# Mutating a minibinder against a PaaI family thioesterase

The target is a bacterial PaaI family thioesterase.

Target sequence: MSTKPIRLPSGHPEIFDTMKIEILRMENGESELSMPFLEEYTQHYGMLHGGAIFTLADAACGVAVASVAKEGKKFLTSGMNINYLEPIREGITICRAKVLRQGRIMPVESEVWNSGVCAAKASAIYTLVD

Starting binder: SEEALREVFESLGPEEGHRFLLEKAREAASRGDFEETLEILMAAANILHKHGLDPREFLHLISEFRRTGDPEAVQN

Predicted structure:
Amino acid sequence: MSTKPIRLPSGHPEIFDTMKIEILRMENGESELSMPFLEEYTQHYGMLHGGAIFTLADAACGVAVASVAKEGKKFLTSGMNINYLEPIREGITICRAKVLRQGRIMPVESEVWNSGVCAAKASAIYTLVD
Amino acid sequence: SEEALREVFESLGPEEGHRFLLEKAREAASRGDFEETLEILMAAANILHKHGLDPREFLHLISEFRRTGDPEAVQN
């Protein structure tokens, strides 16, 4: 059984293709994304680079915002903080994000999961730009 | 465990191994073992990926089962 890709209304960002990010769910201010272990984005000791983890977390937050943004309204990340909790050394990574409050300013949080543990937690602020 | 599932998968080959992984997830789901079902689905996705196979079917099952908690999500 083939699974049809979920795509953002505003178009599919090229970074998703580059990092092989898949949208698994996008609804009601929530998102779930996957990213395979990409050896080209590892650093010392075979750990996935923090920048790659950050990219996944930002993507998940953006998808969660897109799920509740009114048509024609654009939101951009005003800031994001991430705390890296455990190294990622192999396996598919899942990131889940949730919009905490809808409005002209949307706080969003996300959790990065790999190998049964929370590898990172992020919080972001998305701001209406139109 | 993921290692145990991987060893069986490798002995069966891709087609039978894929069916085996689905059956194991279905068995856990039918018992109502929510966490075990998710663990098996995640292990299956990782096993497929490491063998150069497409894990997306299992990844979408994980997401659907987590959202609904419904064993039918894994059956269909």

All structures and effects described here are computed predictions, and none is confirmed by experiment.

## Round 1

Q: What does H49Y/L61M do to the starting binder?

A: Predicted affinity increases, and this variant becomes the incumbent, the design on which further mutations are made. In binder helix 3, H49 rests against target P36 and I92, whereas tyrosine keeps only P36. Aromatic rings often stack well on proline, which may explain the gain. Binder position 61, in helix 4, has no stable target contact before or after, but its contribution cannot be separated out.

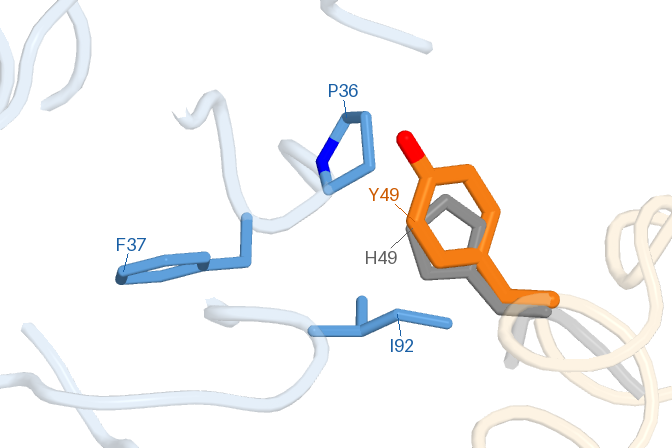
H49Y near target P36, F37 and I92, with the old side chain gray, the new one orange and target residues blue. Throughout, dashed lines are the polar contacts of just the one model drawn; the text goes by what most predictions agree on, which may be fewer bonds.

## Round 2

Q: How does D54S/L59I/H60Y/R66L compare with the incumbent?

A: The modelled interaction gets much weaker, with no reliable placement of the binder. In the incumbent's helix 4, L59 touches target L24, S34 and I92, H60 touches target T3 and L24, and R66 forms a salt bridge with target E32. The binder's loop residue D54 has no lasting contact. Lost charge pairing or altered packing could be responsible.

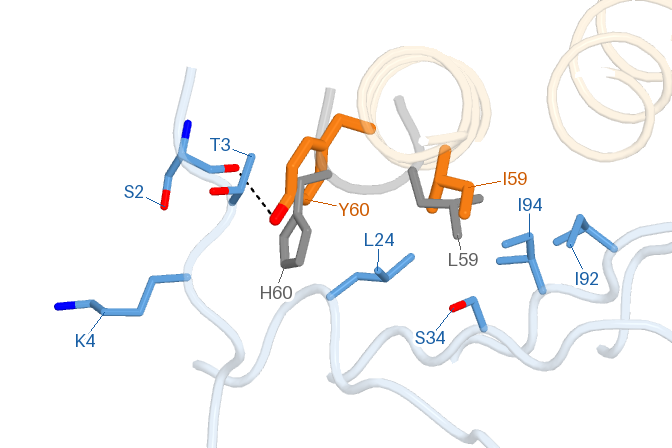
H60Y and L59I beside target T3, L24, S34 and I92.

## Round 3

Q: What follows from M42K/R67Y?

A: Predicted affinity decreases sharply, so the incumbent stays. Binder M42 ordinarily lies against target I94, while R67 lies along target R25 and pairs with target E27. The variant's position is uncertain, but putting a charge on a hydrophobic patch and removing a salt bridge are both plausible costs.

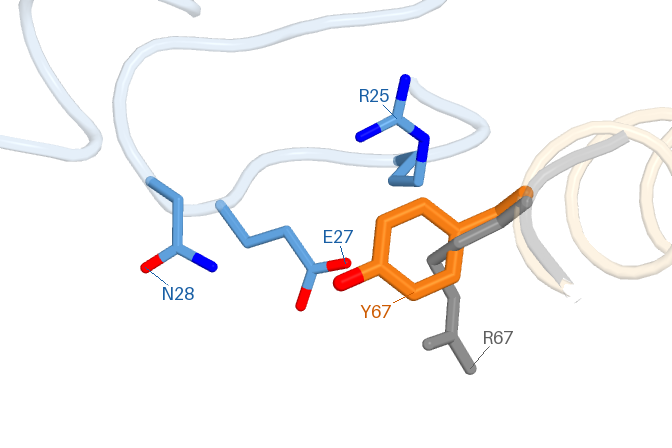
R67Y laid onto the incumbent's pose, near target R25, E27 and N28.

## Round 4

Q: How does the binder fare with Y49L/R66D?

A: It is far less likely to bind, by the model, and finds no convincing orientation. Leucine removes the ring that meets target P36. Aspartate reverses the charge facing target E32, and the likely repulsion may outweigh any attraction to nearby target R96.

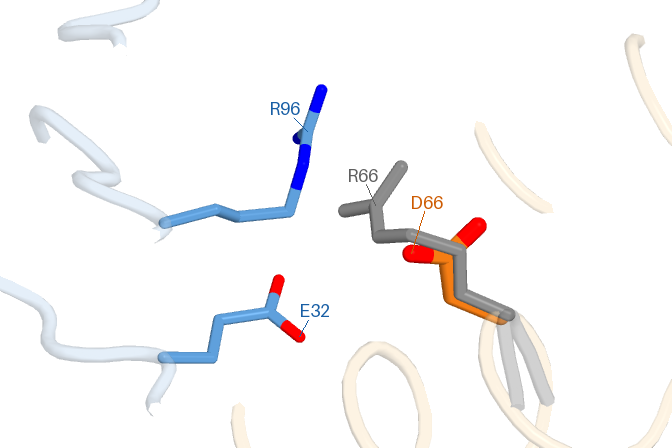
R66D overlaid on the incumbent's pose, with target E32 and R96.

## Round 5

Q: What is the effect of M42Q/A45L/K50Y/R66L?

A: The modelled interface deteriorates severely, leaving no dependable contacts to inspect. Binder K50 and R66 give up the charges that pair with target E90 and E32, respectively. Glutamine puts a polar group by target I94, and leucine may crowd the spot where binder A45 grazes target I92. Any of these could contribute.

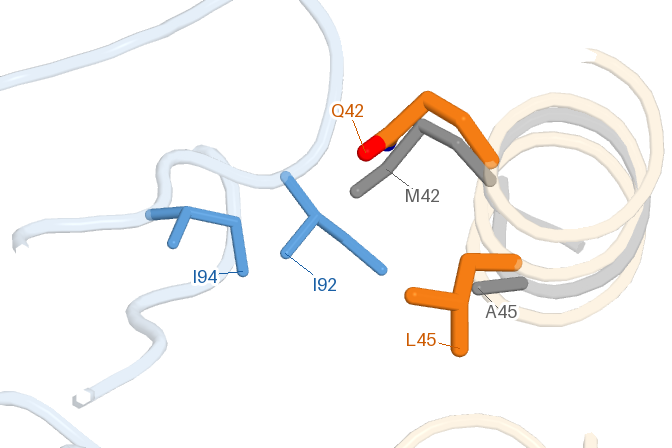
M42Q and A45L placed on the incumbent's pose, beside target I92 and I94.

## Round 6

Q: Where does Y49F/L59I/H60F/R66W leave the design?

A: This set is expected to reduce affinity greatly, and the docking becomes uncertain. Phenylalanine preserves a ring for target P36, but binder positions 59 and 60 both change shape beside target L24. Tryptophan cannot replace the salt bridge to target E32. Added hydrophobic surface alone does not appear sufficient.

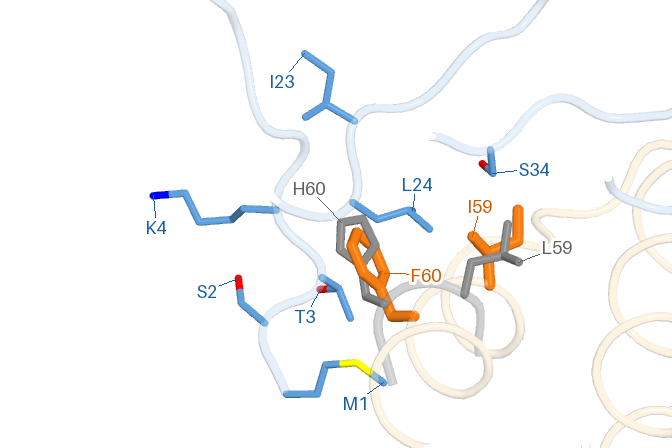
H60F and L59I among target T3, I23, L24 and S34.

## Round 7

Q: What happens with D54S/R66Y?

A: Predicted affinity decreases steeply, and no trustworthy complex emerges. Because binder D54 has no regular target partner, suspicion falls on the loss of R66, which pairs with target E32 and lies against target R96. An indirect effect of the loop mutation remains possible.

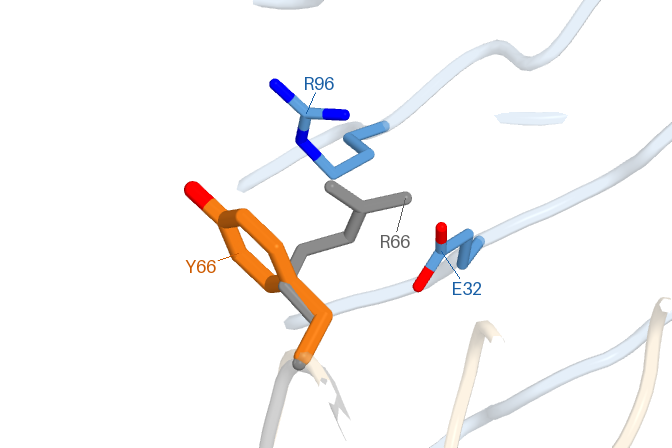
R66Y superimposed on the incumbent's pose, near target E32 and R96.

## Round 8

Q: What does H60L do on its own?

A: The modelled interaction gets stronger, and H60L joins the incumbent. Leucine keeps histidine's contacts with target T3 and L24 and adds target M1, suggesting that an aliphatic side chain suits this patch. Binder R56 also gains hydrogen bonds to the backbone of target T3, K4 and I23, although some packing against target E22, S34 and L24 is lost elsewhere. Part of the benefit may therefore come through a neighbor.

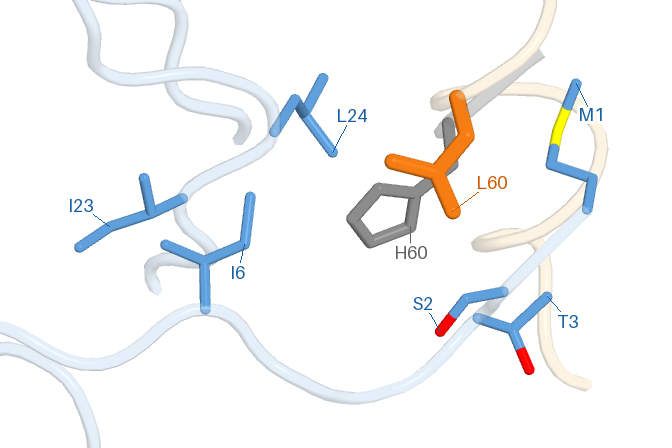
H60L with target M1, S2, T3, I6, I23 and L24.

## Round 9

Q: How does S30N affect the prediction?

A: Predicted affinity is essentially unchanged, and the mutation is not kept. Neither serine nor asparagine engages the target from this site in binder helix 2. The salt bridge from binder R66 to target E32 reappears in this model, without an overall gain.

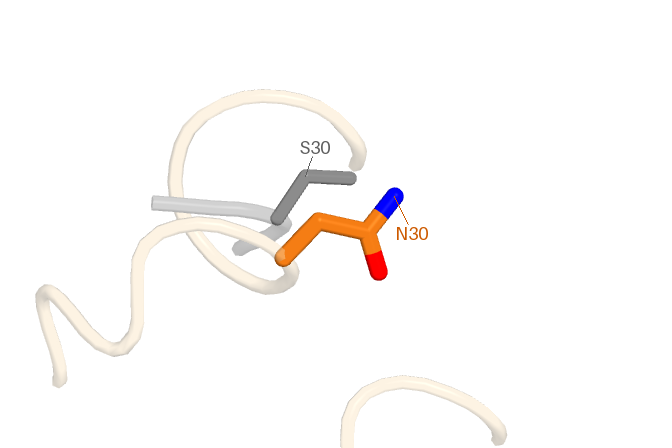
S30N, with no target residue near enough to draw.

## Round 10

Q: What comes of K24Q/E39D?

A: The modelled interface holds about level, so the incumbent stands. These positions, in binder helices 2 and 3, lack persistent target contacts in either form. That probably explains why removing one charge and shortening an acidic side chain matter little.

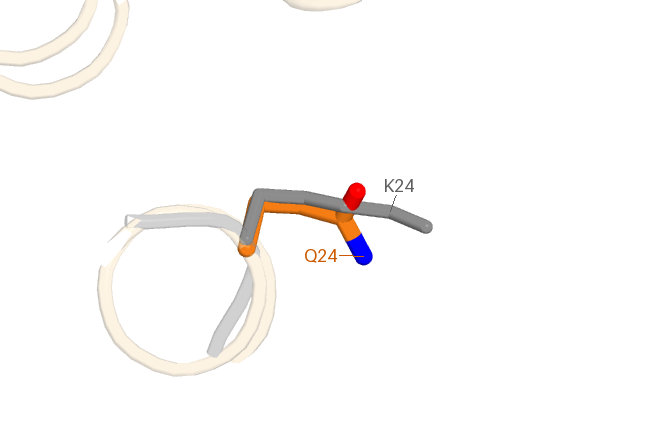
K24Q, with no target residue in drawing range.

## Round 11

Q: How does the design respond to A45P/M61R?

A: By the model, it is much less likely to bind, and its placement is unresolved. Binder A45 only brushes target I92, but proline could distort helix 3 by interrupting its backbone hydrogen bonding. Binder M61 touches target M1 in the current incumbent, a nonpolar contact that arginine may suit poorly.

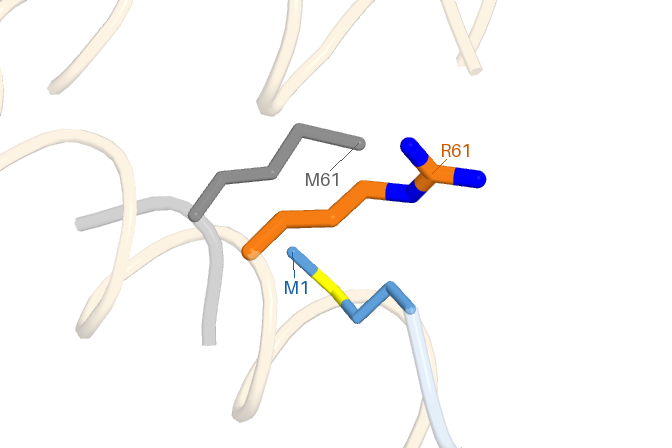
M61R next to target M1.

## Round 12

Q: What is the result of E36A/I40V/I62A/A73V?

A: The modelled interface improves, and all four mutations carry forward. Binder positions 36 and 40 in helix 3 and 62 in helix 4 have no sustained target contact before or after, and loop position 73 loses a marginal touch on target M1. Elsewhere, binder M42 gains packing with target I92, S63 with target L24, and R66 regains its salt bridge to target E32. The helices may settle differently, but direct contacts at the mutated sites do not explain the gain.

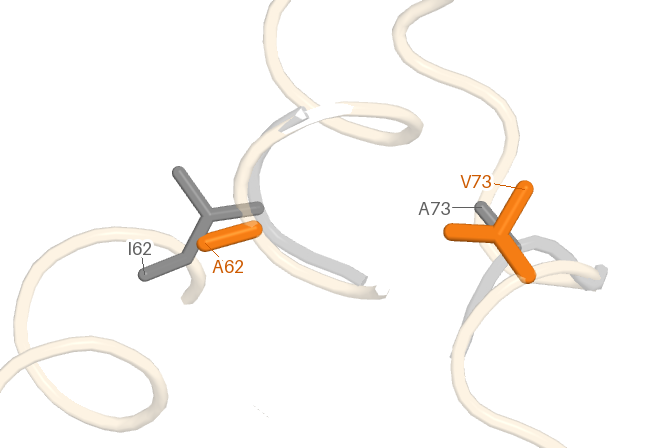
A73V and I62A, with no target residue close enough to show.

## Round 13

Q: How does R56Y/L60M/S63D/R66Y perform?

A: Predicted affinity decreases by a wide margin, with no credible bound arrangement. Tyrosine cannot reproduce binder R56's combination of backbone hydrogen bonds and a salt bridge to target E22. Target E32 loses its hydrogen-bond donor, binder S63, and its positive partner, binder R66, and would face an aspartate instead. The effect of methionine near target T3 and L24 is hidden among these changes.

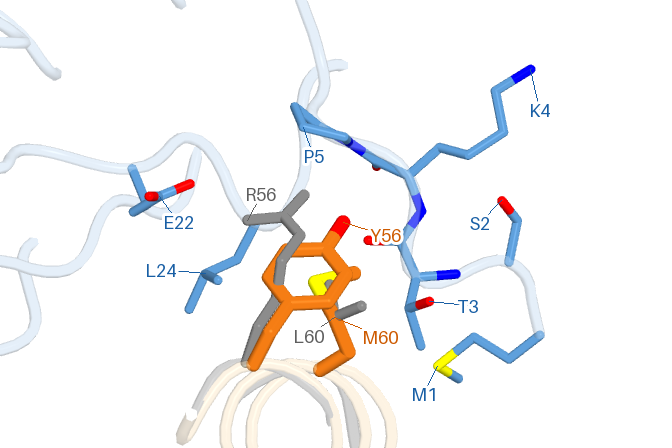
R56Y and L60M laid onto the incumbent's pose, near target T3, K4, E22 and L24.

## Round 14

Q: What does S30N do in the current incumbent?

A: The modelled interaction is about as strong as before, and serine stays. Binder position 30 still has no consistent target partner with either side chain, in agreement with round 9.

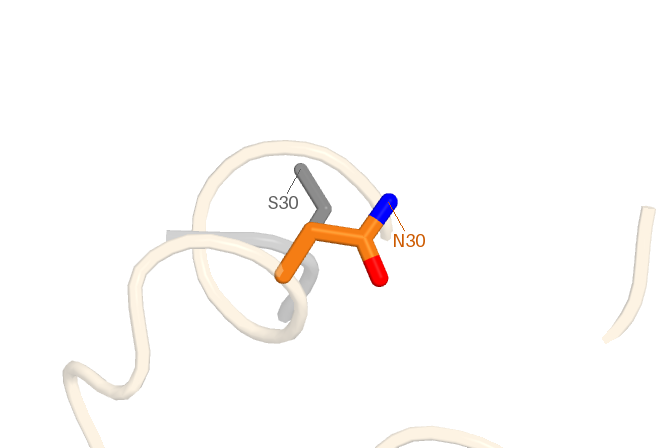
S30N, without any target residue close enough to include.

## Round 15

Q: What does N46F/Y49E/L60V/R66K bring?

A: A large reduction in affinity is expected, and the binder has no well-defined pose. Binder N46 sits against target G91 and hydrogen-bonds to the backbone of target I92, a bond that phenylalanine's side chain cannot make. Glutamate removes the ring at target P36, and valine has less reach toward target T3 and L24. Lysine keeps the charge opposite target E32, but this combination cannot show whether it substitutes for arginine.

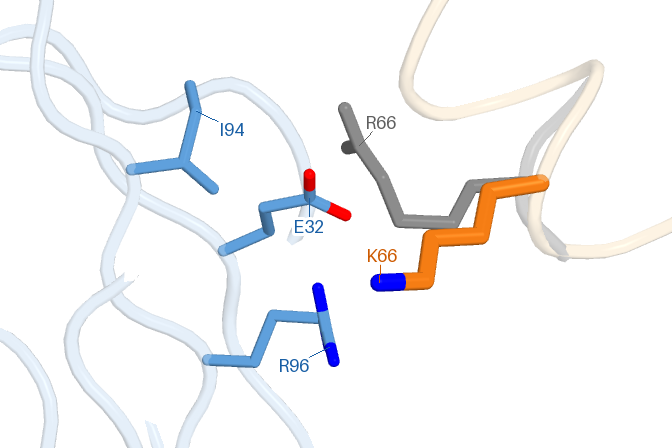
R66K overlaid on the incumbent's pose, with target E32, I94 and R96.

## Round 16

Q: What difference does Y49W make?

A: Predicted affinity stays about the same, so tyrosine is retained. Tryptophan keeps the contact with target P36 and also reaches target K20, while binder R56 loses its hydrogen bond to the backbone of target I23. These changes may offset each other, leaving the larger ring tolerated without advantage.

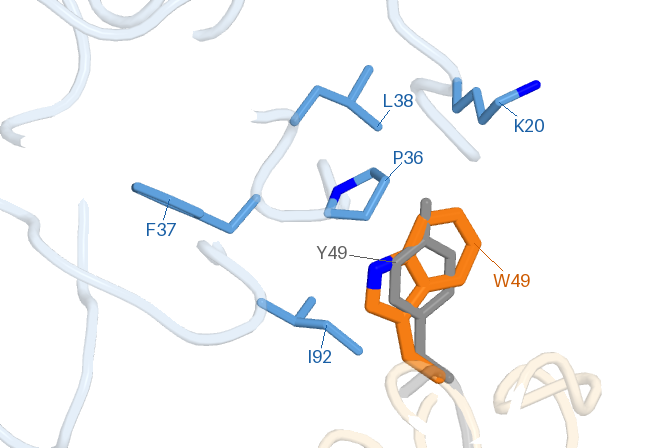
Y49W beside target K20, P36, F37, L38 and I92.

## Round 17

Q: How does L60R/R67E turn out?

A: The modelled interaction gets weaker, and the pair is dropped. Binder position 60 trades packing on target T3 and L24 for contacts with target M1 and I6 and hydrogen bonds to the backbone of target S2 and K4. Binder E67 turns a like-charge contact with target R25 into a salt bridge, but sits near the negative target E30. Meanwhile, binder R56 loses its salt bridge to target E22 and its bonds to target K4 and I23. The new polar contacts seem not to repay those losses.

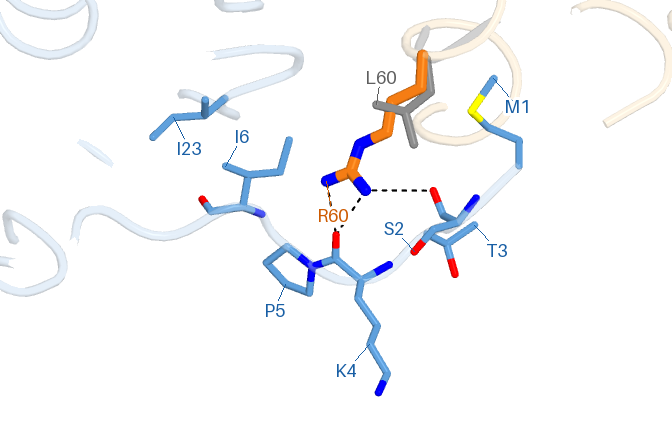
L60R with target residues M1 through I6 and I23.

## Round 18

Q: What is predicted for A45L/Y49F/L59M/E64D?

A: The modelled interface deteriorates greatly, with no reliable docking, and the incumbent remains. Leucine at binder position 45 may crowd target I92, as suspected in round 5. Methionine could disturb the fit that binder L59 makes with target L24 and I92, and aspartate shortens a side chain that touches target M1. Phenylalanine keeps a ring for target P36, though no mutation here is isolated.

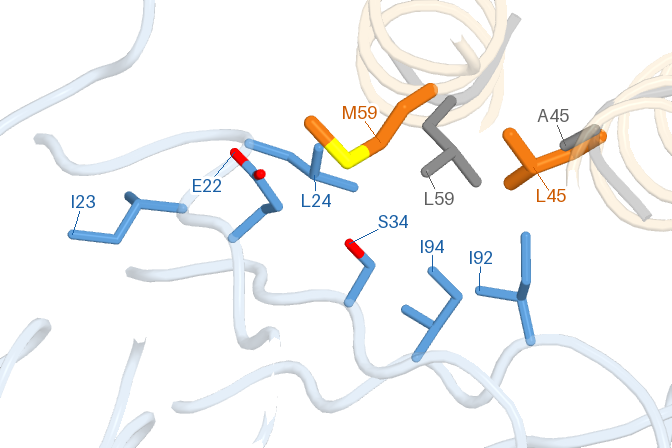
L59M and A45L placed on the incumbent's pose, near target L24, S34, I92 and I94.

## The resulting design

The best design comes from round 12 and carries E36A/I40V/H49Y/H60L/L61M/I62A/A73V. Its predicted affinity is far higher than that of the starting binder, and its interface is modelled with confidence.

Final binder: SEEALREVFESLGPEEGHRFLLEKAREAASRGDFEATLEVLMAAANILYKHGLDPREFLLMASEFRRTGDPEVVQN

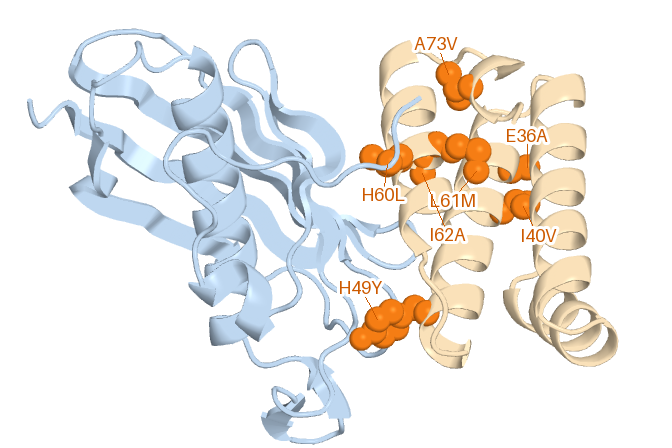
The whole final complex, with the target pale blue, the binder pale orange and side chains that differ from the start as orange spheres.

## What this target wants from a binder

The predictions favor nonpolar packing from binder helices 3 and 4: M42 against target I92 and I94, P55 against target I92, L59 against target L24 and I92, and L60 against target T3 and L24. Leucine at 60 is the only gain traced to a single mutation. At binder position 49, tyrosine and tryptophan serve about equally well over target P36.

Around this packing, the favored designs keep matched polar groups. Binder R56 reaches target E22 and nearby backbone, N46 bonds to the backbone of target I92, K50 pairs with target E90, and S63 and R66 share target E32. Every variant that replaces binder R66 fares far worse in the model, although each also carries other mutations.

The predictions likewise argue against leucine or proline at binder position 45, polar or charged replacements at 42, reshaping L59 and disrupting the bonds of R56, with the same caution that these changes come in groups. They favor preserving that mix of snug packing and paired charges, while leaving room for indirect gains from positions outside the interface.